# Fitting an antibody to a helical site on VV1_0825

How can a binder cover exposed hydrophobic side chains while accommodating charges of both signs around them? A largely helical site on the MPN domain of UPF0758 protein VV1_0825, from Vibrio vulnificus, poses this problem for an antibody Fv. All structures and outcomes here are computed, not measured.

Target: ALTSPQHTKLYLSSMLRDRHREAFYVLFLDNQNRVIKDEVMFEGTIDAASVYPREVVKRALHYNAAALILAHNHPSGVAEPSQADRRITRRLSDALGLVDIRVLDHFVVGDGEVVSFAERGWI

Starting antibody: VH: QVQLVQSGAEVKKPGASVKVSCKGSGYDFTISLIHWVRQAPGQRLEWIGEILVIADKPKYNQKFKGRVTLTVDISASTAYMELSSLRSEDTAVYYCARIIPKPDKPLPIWGQGTLVTVSS VL: DVVMTQSPLSLPVTPGEPASISCRSSQSVVYSKGINRLNWYLQKPGQSPQLLIYGASNRASGVPDRFSGSGSGTDFTLKISRVEAEDVGVYYCMQSLQVPLTFGQGTKVEIK

Modelled complex:
């Protein structure tokens, strides 16, 4: 189980470090914060047109997830989240909250660093 | 202003069907969990079902077992409830309601209600 | 199905006096970490229901301070500290823990 932000950052760095394109990655968690499934759900520039909240919600329901952790990488290496990253995170949190699925965090993975939305107080 | 506006009153004969519409405005319709609730004269409120708009995924009260269908038309920002094989005990005011379970914005909005009268 | 039972079913009140309505569920409506999925609605004459209290004790936006909710698990109470004329109507408790969502019988509050 993922028990700390540090463990999660290490896990996500190992999953995302060699990617040349931006990818939107989702960890689907049970009610004990254990990973049920992890997937790369979208690739390419992350914005409202490239991330489909409907598909994330449908997958979360399919897996009977209790919570999600979101992540994506910036191929530039700069882990600072964009305003688009913040907007899509809020939209997903709102949609999933309607059915009692929590978005616990969103991590942006850069070259040698990872930024957590929760540590920034954005979640 | 956030609103749910329902279609008008209906008079139906037993055995017919009715389809009630619920048009949302003033918010992102896709971020909606739309509930349907009815109230027969002098009776308590009764939950019919709900639909998660973004996923087009309904859940139903088993009491209505196959007689109710909940759908959405996202392009029209409208949810629909169809009730078939109508009986006189289906005479009620039918409401749609949007529930927002966020702690900082718990503002459920109810439609104005649609009277459906089933009489022979 | 979770059965919701209200008492009293009729509550005539004198303006300015307190009112208290009880709601009991046939099983616990606790979701997680003590969160009660118990809500109170007011249906004024000729109107749609309006949310007063959610989570057993949280006032909805715009609801006056004279309304308060309490209780946990299976036993819940709505209190109106000083009833006003605009408070007349039927009060319902409703559990939102599990489908089907279920309402109490209603408590009709009226001015005597």
């Amino acid at each position: 189980a993922l028990t700390s932000p540090q463990h999660t950052k290490l896990y996500l760095s190992s999953m995302l470090r060699d990617r040349h394109r931006e990818a939107f990655y989702v960890l689907f968690l049970d009610n004990q914060n254990r990973v049920i499934k992890d997937e790369v759900m979208f690739e390419g520039t992350i914005d409202a047109a490239s991330v489909y909240p409907r598909e994330v919600v449908k997958r979360a329901l399919h897996y009977n997830a209790a919570a999600l952790i979101l992540a994506h990488n910036h191929p530039s290496g700069v882990a600072e989240p964009s305003q688009a990253d913040r907007r899509i995170t809020r939209r997903l949190s709102d949609a999933l909250g309607l059915v009692d699925i929590r978005v616990l965090d969103h991590f942006v993975v850069g070259d040698g660093e990872v930024v957590s939305f929760a540590e920034r107080g954005w979640i | 202003q956030v609103q749910l506006v329902q279609s008008g009153a209906e008079v139906k004969k037993p055995g017919a069907s009715v389809k009630v519409s619920c048009k949302g405005s003033g918010y992102d319709f896709t971020i909606s969990l739309i509930h349907w609730v009815r109230q027969a004269p002098g009776q308590r409120l009764e939950w019919i079902g709900e639909i998660l708009v973004i996923a087009d995924k309904p859940k139903y009260n088993q009491k209505f077992k196959g007689r109710v269908t909940l759908t959405v038309d996202i392009s029209a920002s409208t949810a629909y409830m169809e009730l078939s094989s109508l009986r006189s005990e289906d005479t009620a005011v039918y409401y749609c309601a949007r529930i927002i379970p966020k702690p900082d914005k718990p503002l459920p909005i109810w439609g104005q209600g649609t009277l459906v009268t089933v009489s022979s | 199905d979770v059965v919701m039972t209200q008492s009293p079913l009729s509550l005539p009140v004198t303006p300015g006096e307190p009112a208290s309505i009880s709601c009991r569920s046939s099983q616990s409506v606790v979701y997680s970490k003590g969160i009660n999925r118990l809500n109170w609605y007011l249906q004024k004459p000729g109107q749609s229901p309006q949310l007063l209290i959610y989570g057993a004790s949280n006032r909805a936006s715009g609801v006056p301070d004279r309304f308060s909710g309490s209780g946990s698990g299976t036993d819940f109470t709505l209190k109106i500290s000083r009833v006003e004329a605009e408070d007349v109507g039927v009060y319902y408790c409703m559990q939102s823990l599990q489908v089907p969502l279920t309402f109490g019988q209603g408590t009709k509050v009226e001015i005597k």

Numbering is sequential along each chain, without an antibody numbering scheme.

Initially, heavy-chain Ile31, Leu33, Leu52, Ile54 and Pro101 cover a patch that includes target Val57, Ala95, Leu98 and Val99. Heavy-chain Asp28 forms a salt bridge with target Arg91, as does light-chain Arg37 with target Asp100. Each variant is built from, and compared with, the best design so far, called the template.

## Variant 1

Problem: Could mutating light-chain serine 32 to arginine and valine 99 to threonine weaken binding?

Solution: Unlikely; binding is predicted to strengthen, and this becomes the template. In CDR-L1, Arg32 reaches target Arg102, whereas serine had no lasting contact. Arginines can stack despite their like charges, which may help here. Light-chain position 99 stays off the target, though its contribution cannot be excluded.

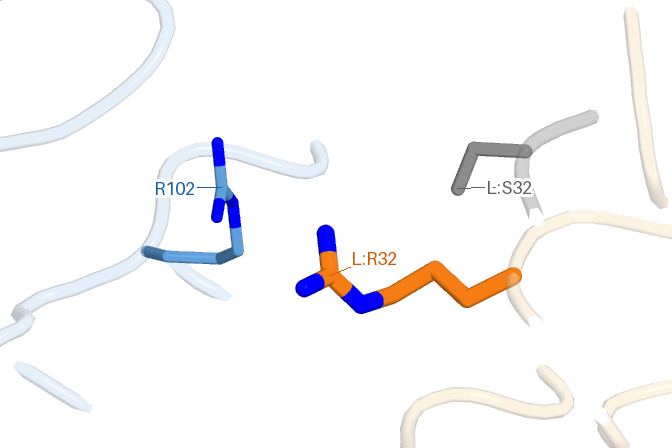
Light-chain serine 32 to arginine beside target Arg102, with the old side chain gray, the new orange and the target blue. In every panel, a dashed line is a polar contact in that particular model; the text goes by what most predictions agree on, which may be fewer bonds.

## Variant 2

Problem: Mutating heavy-chain proline 101 to asparagine and light-chain arginine 37 to tyrosine leaves binding about equal. True or false?

Solution: False; predicted binding is far worse. In the template, the proline rests against target Asp94 and Leu98, and the arginine pairs with target Asp100. The variant cannot be placed reliably, perhaps partly because tyrosine lacks the charge for that salt bridge.

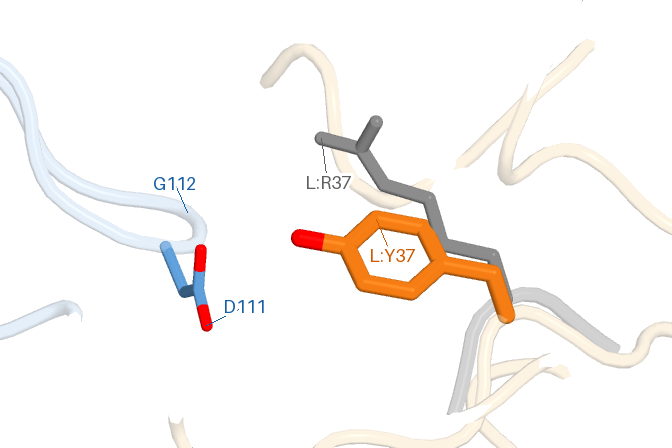
Light-chain arginine 37 to tyrosine, with the template overlaid on the variant's pose near target Asp111 and Gly112.

## Variant 3

Problem: Is mutating heavy-chain serine 32 to leucine, leucine 52 to tryptophan and isoleucine 54 to tyrosine affinity-enhancing, affinity-reducing or neutral?

Solution: Strongly affinity-reducing, by prediction. The template's Ser32 grazes target Leu98, while its Leu52 covers target Leu98 and Val99 and its Ile54 fits against target Pro53, Arg54, Val57 and Ala95. Larger side chains may overcrowd this patch, but no dependable pose emerges to confirm it.

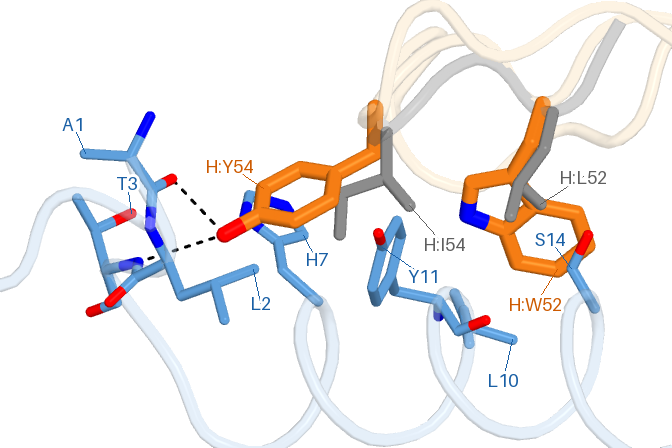
Heavy-chain leucine 52 to tryptophan and isoleucine 54 to tyrosine, overlaid in the variant's pose near target His7, Leu10 and Tyr11.

## Variant 4

Problem: What's the binding verdict on heavy-chain serine 32 to methionine and alanine 55 to aspartate?

Solution: Unfavorable: much weaker predicted binding. The serine brushes target Leu98, and the alanine target Val57, Lys58 and Leu61. Added bulk, or a charge beside hydrophobic residues, could be costly, although the new placement is uncertain.

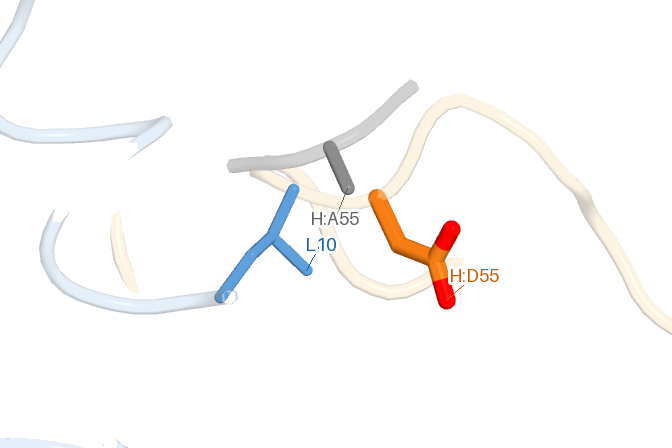
Heavy-chain alanine 55 to aspartate, overlaid in the variant's pose near target Leu10.

## Variant 5

Problem: Could mutating heavy-chain isoleucine 100 to aspartate and light-chain arginine 32 to asparagine weaken binding?

Solution: Yes, a large loss is predicted. Aspartate puts a charge where isoleucine skims hydrophobic target Leu98, and asparagine may be too short to keep the contact with target Arg102. Either could matter, and the resulting pose is unreliable.

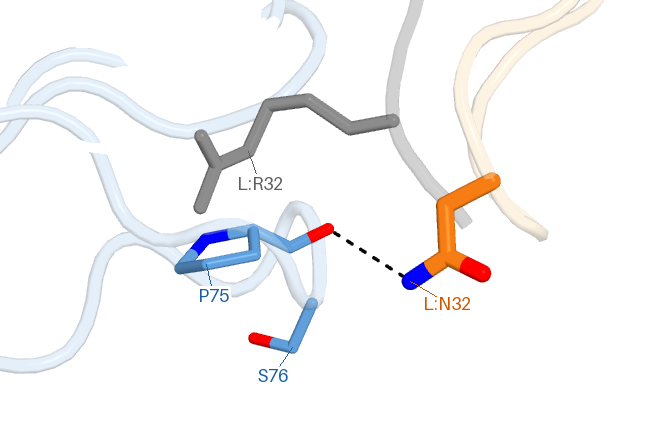
Light-chain arginine 32 to asparagine, overlaid in the variant's pose near target Pro75 and Ser76.

## Variant 6

Problem: With heavy-chain isoleucine 100 to proline and light-chain tyrosine 31 to phenylalanine, binding matches the template's. True or false?

Solution: False; predicted binding is slightly better, and both mutations are kept. Phenylalanine lies against target Asp100 just as tyrosine does. Proline gives up a faint contact with target Leu98 but may stiffen CDR-H3 usefully.

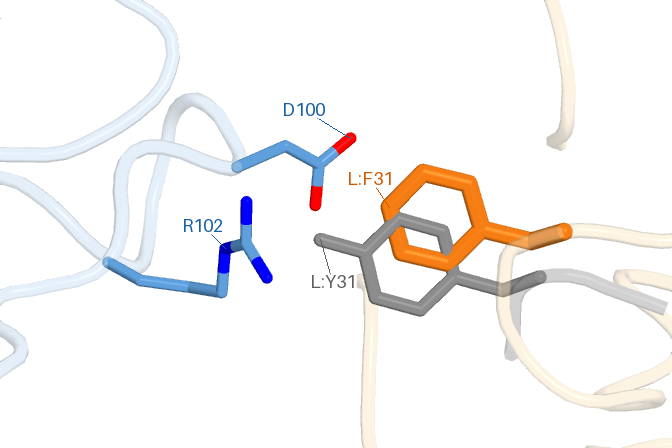
Light-chain tyrosine 31 to phenylalanine, with target Asp100 and Arg102.

## Variant 7

Problem: How would you classify light-chain arginine 32 to aspartate plus arginine 37 to tyrosine: affinity-enhancing, affinity-reducing or neutral?

Solution: Sharply affinity-reducing in the model. The template's Arg32 touches target Arg102 and hydrogen-bonds to the backbone of target Asp100, whose side chain pairs with light-chain Arg37. Removing both positive charges and adding an acid plausibly repels Asp100. No trustworthy pose results.

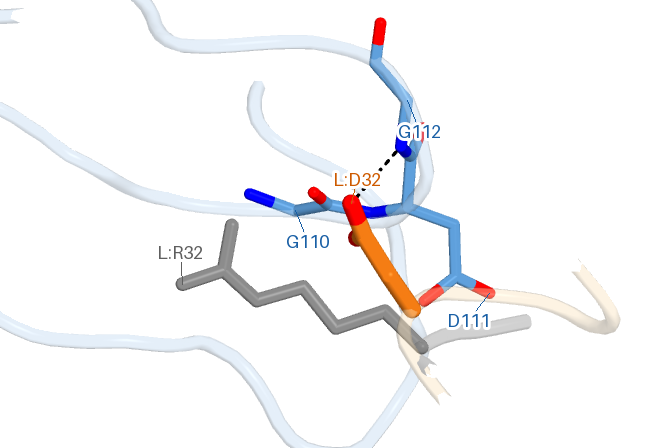
Light-chain arginine 32 to aspartate, overlaid in the variant's pose near target Gly110, Asp111 and Gly112.

## Variant 8

Problem: What's the verdict on heavy-chain isoleucine 31 to leucine and isoleucine 54 to leucine?

Solution: Unfavorable: weaker computed binding. Position 31 loses target Arg91 and position 54 loses target Val57, though heavy-chain Pro101 gains contact with target Asp94. Leucine matches isoleucine in size but branches farther from the backbone, so shape appears to matter.

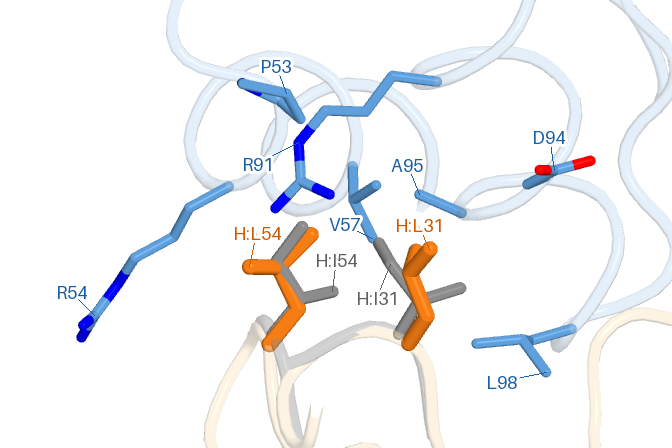
Heavy-chain isoleucines 31 and 54 to leucine, with target residues including Pro53, Val57, Arg91 and Ala95.

## Variant 9

Problem: Could mutating heavy-chain alanine 55 to valine and light-chain leucine 101 to phenylalanine weaken the interaction?

Solution: Yes, it is predicted to weaken. Valine sits more firmly than alanine against target Val57 and Lys58, and heavy-chain Pro101 gains contacts with target Asp94 and Leu98. These gains do not explain the loss. Light-chain position 101 stays off the target, so any harm there is presumably indirect.

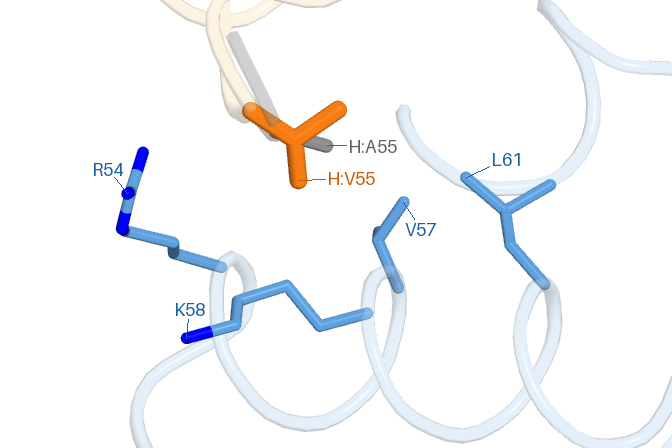
Heavy-chain alanine 55 to valine, with target Arg54, Val57, Lys58 and Leu61.

## Variant 10

Problem: Heavy-chain alanine 55 to valine, with light-chain phenylalanine 31 to tyrosine and arginine 32 to serine, leaves binding similar. True or false?

Solution: False; modelled binding is worse. Valine again meets target Val57 and Lys58, and either ring contacts target Asp100. Serine, however, loses arginine's hold on target Arg102 and the Asp100 backbone. That may outweigh new hydrogen bonds from heavy-chain Lys102 to the target backbone at Gly97 and Leu98.

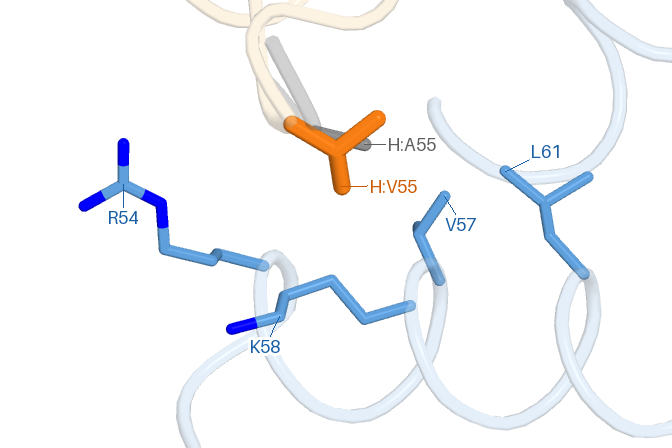
Heavy-chain alanine 55 to valine beside target Arg54, Val57, Lys58 and Leu61.

## Variant 11

Problem: Is mutating heavy-chain isoleucine 99 to threonine and proline 103 to leucine affinity-enhancing, affinity-reducing or neutral?

Solution: Predicted affinity is greatly reduced. Neither original residue touches the target consistently, yet the variant finds no convincing placement. Contacts offer no explanation; the pair may alter the shape of CDR-H3.

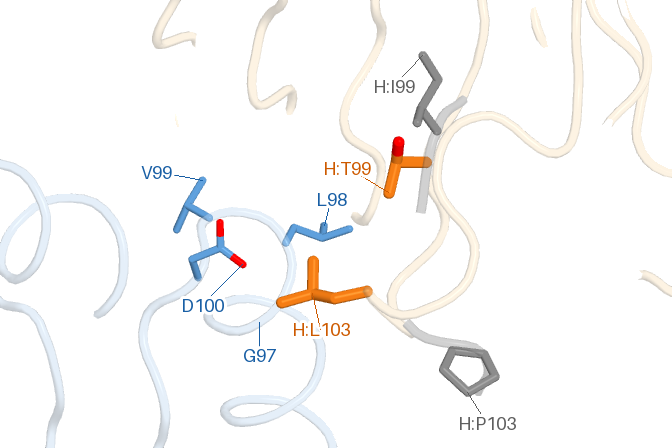
Heavy-chain isoleucine 99 to threonine and proline 103 to leucine, overlaid in the variant's pose near target Gly97 through Asp100.

## Variant 12

Problem: What's the binding verdict on heavy-chain alanine 55 to valine and proline 106 to alanine?

Solution: Favorable: stronger predicted binding, giving a new template. Valine settles against target Val57 and Lys58, and heavy-chain Pro101 meets target Asp94. Because variant 9 shares those contacts, the difference may involve heavy-chain position 106, which stays off the target but could let CDR-H3 adjust.

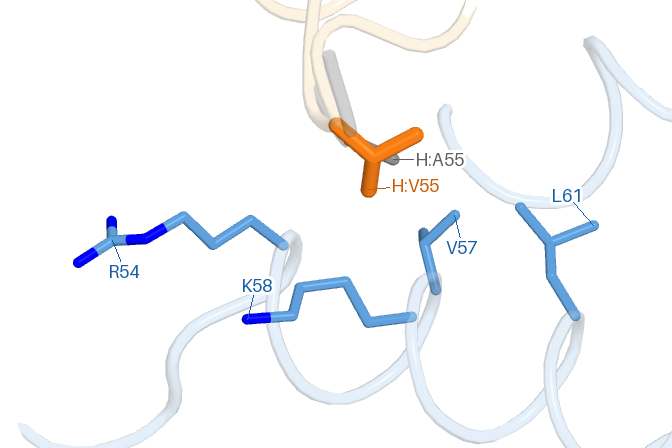
Heavy-chain alanine 55 to valine among target Arg54, Val57, Lys58 and Leu61.

## Variant 13

Problem: Could mutating heavy-chain lysine 57 to leucine and proline 103 to leucine weaken binding?

Solution: Unlikely; a slight gain is expected, and both carry forward. Leucine 57, like lysine, only grazes target Leu61, but may suit that hydrophobic neighbor better. Position 103 still makes no lasting contact, and heavy-chain Lys105 loses a hydrogen bond to the backbone of target Gly97, so contacts explain little.

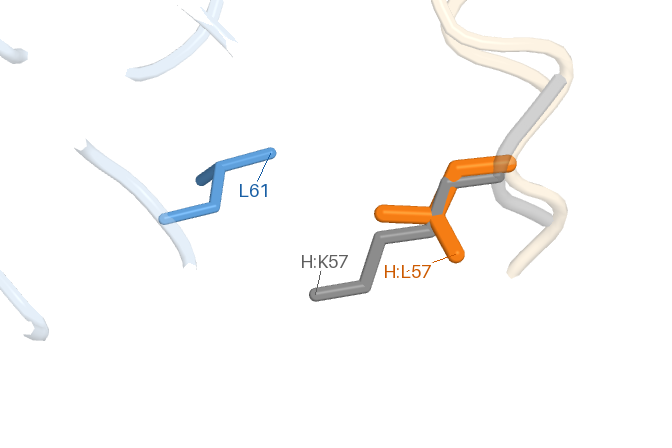
Heavy-chain lysine 57 to leucine beside target Leu61.

## Variant 14

Problem: Mutating heavy-chain leucine 33 to phenylalanine and proline 101 to arginine leaves binding about equal. True or false?

Solution: False; computed binding is far worse. Phenylalanine presses on target Leu98 and Val99, while arginine loses proline's contact with target Asp94. Heavy-chain Leu52 loses target Val99, and heavy-chain Ile54 and Lys105 lose hydrogen bonds. The larger residues may unsettle the fit, despite gains such as a salt bridge from Lys105 to target Asp94.

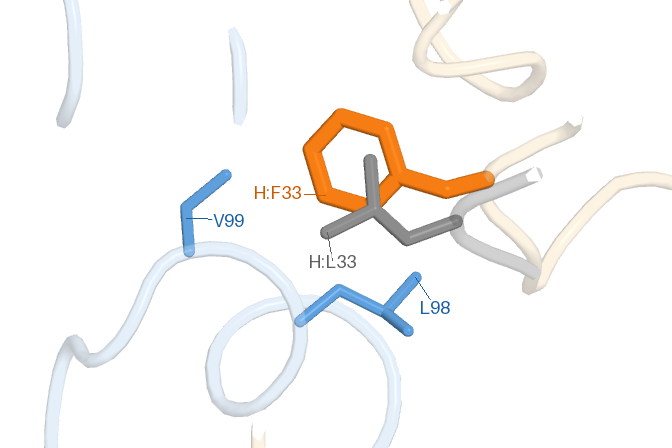
Heavy-chain leucine 33 to phenylalanine, with target Leu98 and Val99.

## Variant 15

Problem: Is mutating heavy-chain threonine 30 to glutamate, aspartate 56 to glutamate and isoleucine 99 to threonine affinity-enhancing, affinity-reducing or neutral?

Solution: Affinity-enhancing, by prediction, and all three join the template. Position 30 trades a hydrogen bond with target Arg91 for a salt bridge. Position 56 has no stable contact, and position 99 skims target Leu98 before and after. The new charge pair may help, but its effect is not isolated.

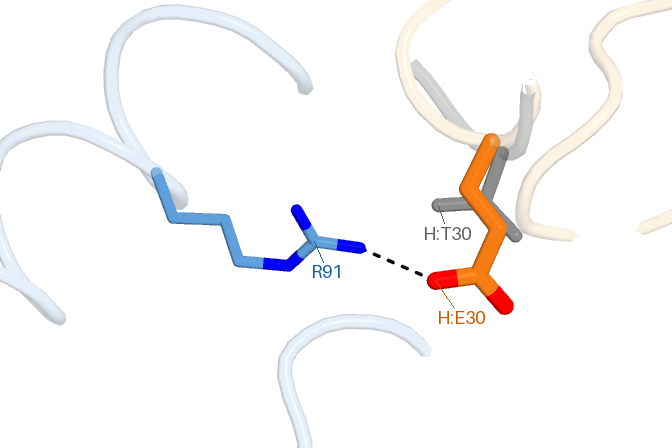
Heavy-chain threonine 30 to glutamate beside target Arg91.

## Variant 16

Problem: What's the verdict on heavy-chain glutamate 30 to threonine and light-chain phenylalanine 31 to tyrosine?

Solution: Indifferent: no real predicted change, so the template stays. Threonine returns to hydrogen-bonding with target Arg91, and tyrosine keeps the contact with target Asp100. Light-chain Arg32 no longer rests on target Arg102, but heavy-chain Glu56 gains a salt bridge with target Arg54, possibly compensating.

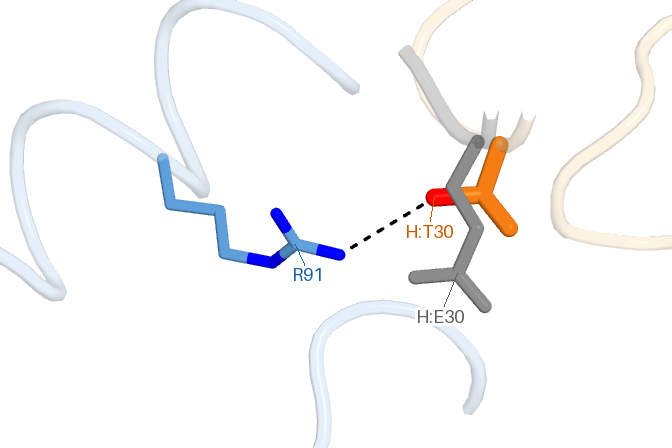
Heavy-chain glutamate 30 to threonine beside target Arg91.

## Variant 17

Problem: Could mutating heavy-chain aspartate 28 to tryptophan and lysine 105 to arginine weaken binding?

Solution: Unlikely; predicted binding stays similar, and neither is adopted. Tryptophan lies against target Arg91 in place of a salt bridge. Arginine only brushes target Leu98 and Asp100, where lysine makes a hydrogen bond and a salt bridge, respectively. An aromatic ring against a cation may offset these losses.

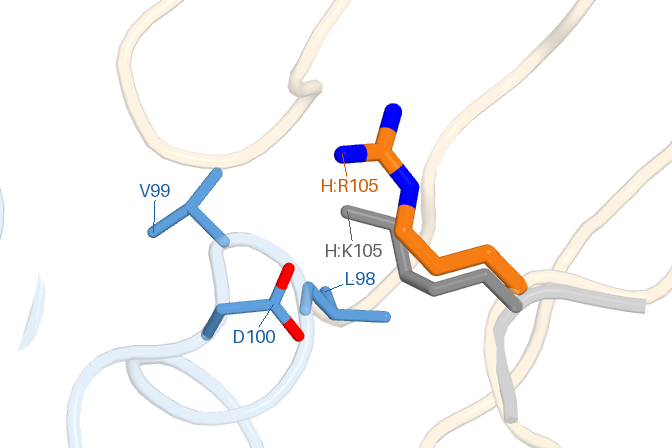
Heavy-chain lysine 105 to arginine, with target Leu98, Val99 and Asp100.

## Variant 18

Problem: With heavy-chain valine 55 to alanine and light-chain phenylalanine 31 to tyrosine, binding matches the template's. True or false?

Solution: True, predicted binding is about equal, and the template stands. Alanine loosens contact with target Arg54, Val57 and Lys58, while tyrosine still meets target Asp100. As in variant 16, light-chain Arg32 slips off target Arg102 and heavy-chain Glu56 pairs with target Arg54, which may balance the changes.

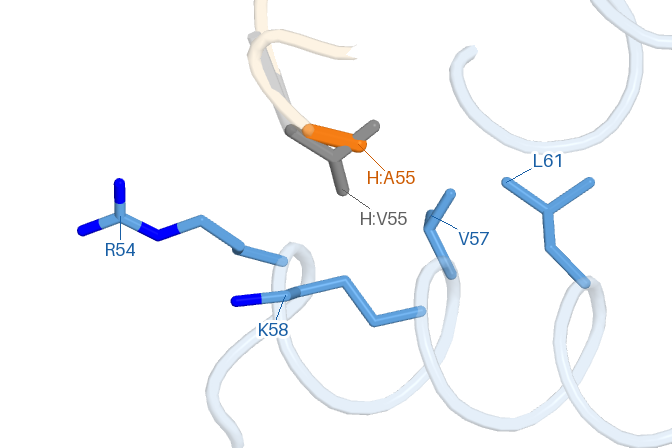
Heavy-chain valine 55 to alanine, with target Arg54, Val57, Lys58 and Leu61.

## The resulting design

Variant 15 is best overall, with a confidently modelled interface and far better predicted binding than the start. It accumulates the mutations of variants 1, 6, 12, 13 and 15.

Final antibody: VH: QVQLVQSGAEVKKPGASVKVSCKGSGYDFEISLIHWVRQAPGQRLEWIGEILVIVELPKYNQKFKGRVTLTVDISASTAYMELSSLRSEDTAVYYCARTPPKLDKALPIWGQGTLVTVSS VL: DVVMTQSPLSLPVTPGEPASISCRSSQSVVFRKGINRLNWYLQKPGQSPQLLIYGASNRASGVPDRFSGSGSGTDFTLKISRVEAEDVGVYYCMQSLQTPLTFGQGTKVEIK

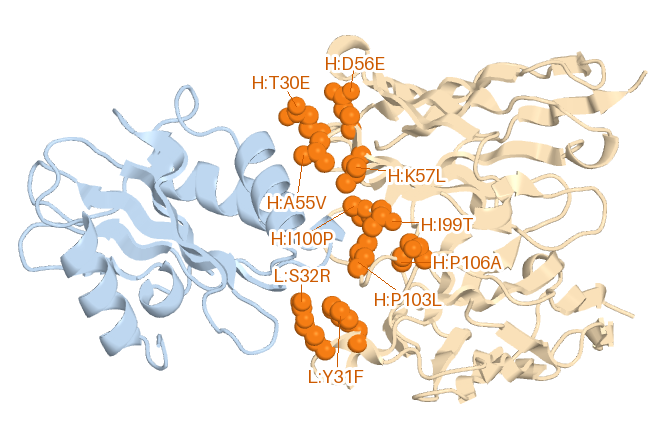
The final complex, with the target pale blue, the antibody pale orange and side chains that differ from the start as orange spheres.

## What this target wants

Over the target's hydrophobic patch, the predictions favor moderately sized aliphatic side chains: heavy-chain Ile31 at target Ala95, heavy-chain Leu33 and Leu52 at target Leu98, and heavy-chain Ile54 at target Pro53 and Val57. Heavy-chain Pro101 sits alongside on target Asp94, and heavy-chain position 55 accepts valine or alanine.

Around that patch, they mostly favor complementary charge. Heavy-chain Asp28 and Glu30 face target Arg91, although variants with tryptophan at 28 or threonine at 30 fare similarly. Target Asp100 is held by heavy-chain Lys105 and light-chain Arg32 and Arg37, with phenylalanine or tyrosine at light-chain position 31.

The predictions discourage removing those light-chain arginines and, in the heavy chain, replacing Pro101, placing aromatics at 33, 52 or 54, adding acids at 55 or 100, or swapping Ile31 and Ile54 for leucine. Each warning comes from combined mutations, and context matters: heavy-chain Thr99 and Leu103 fare very poorly when introduced together, yet both belong to the final design.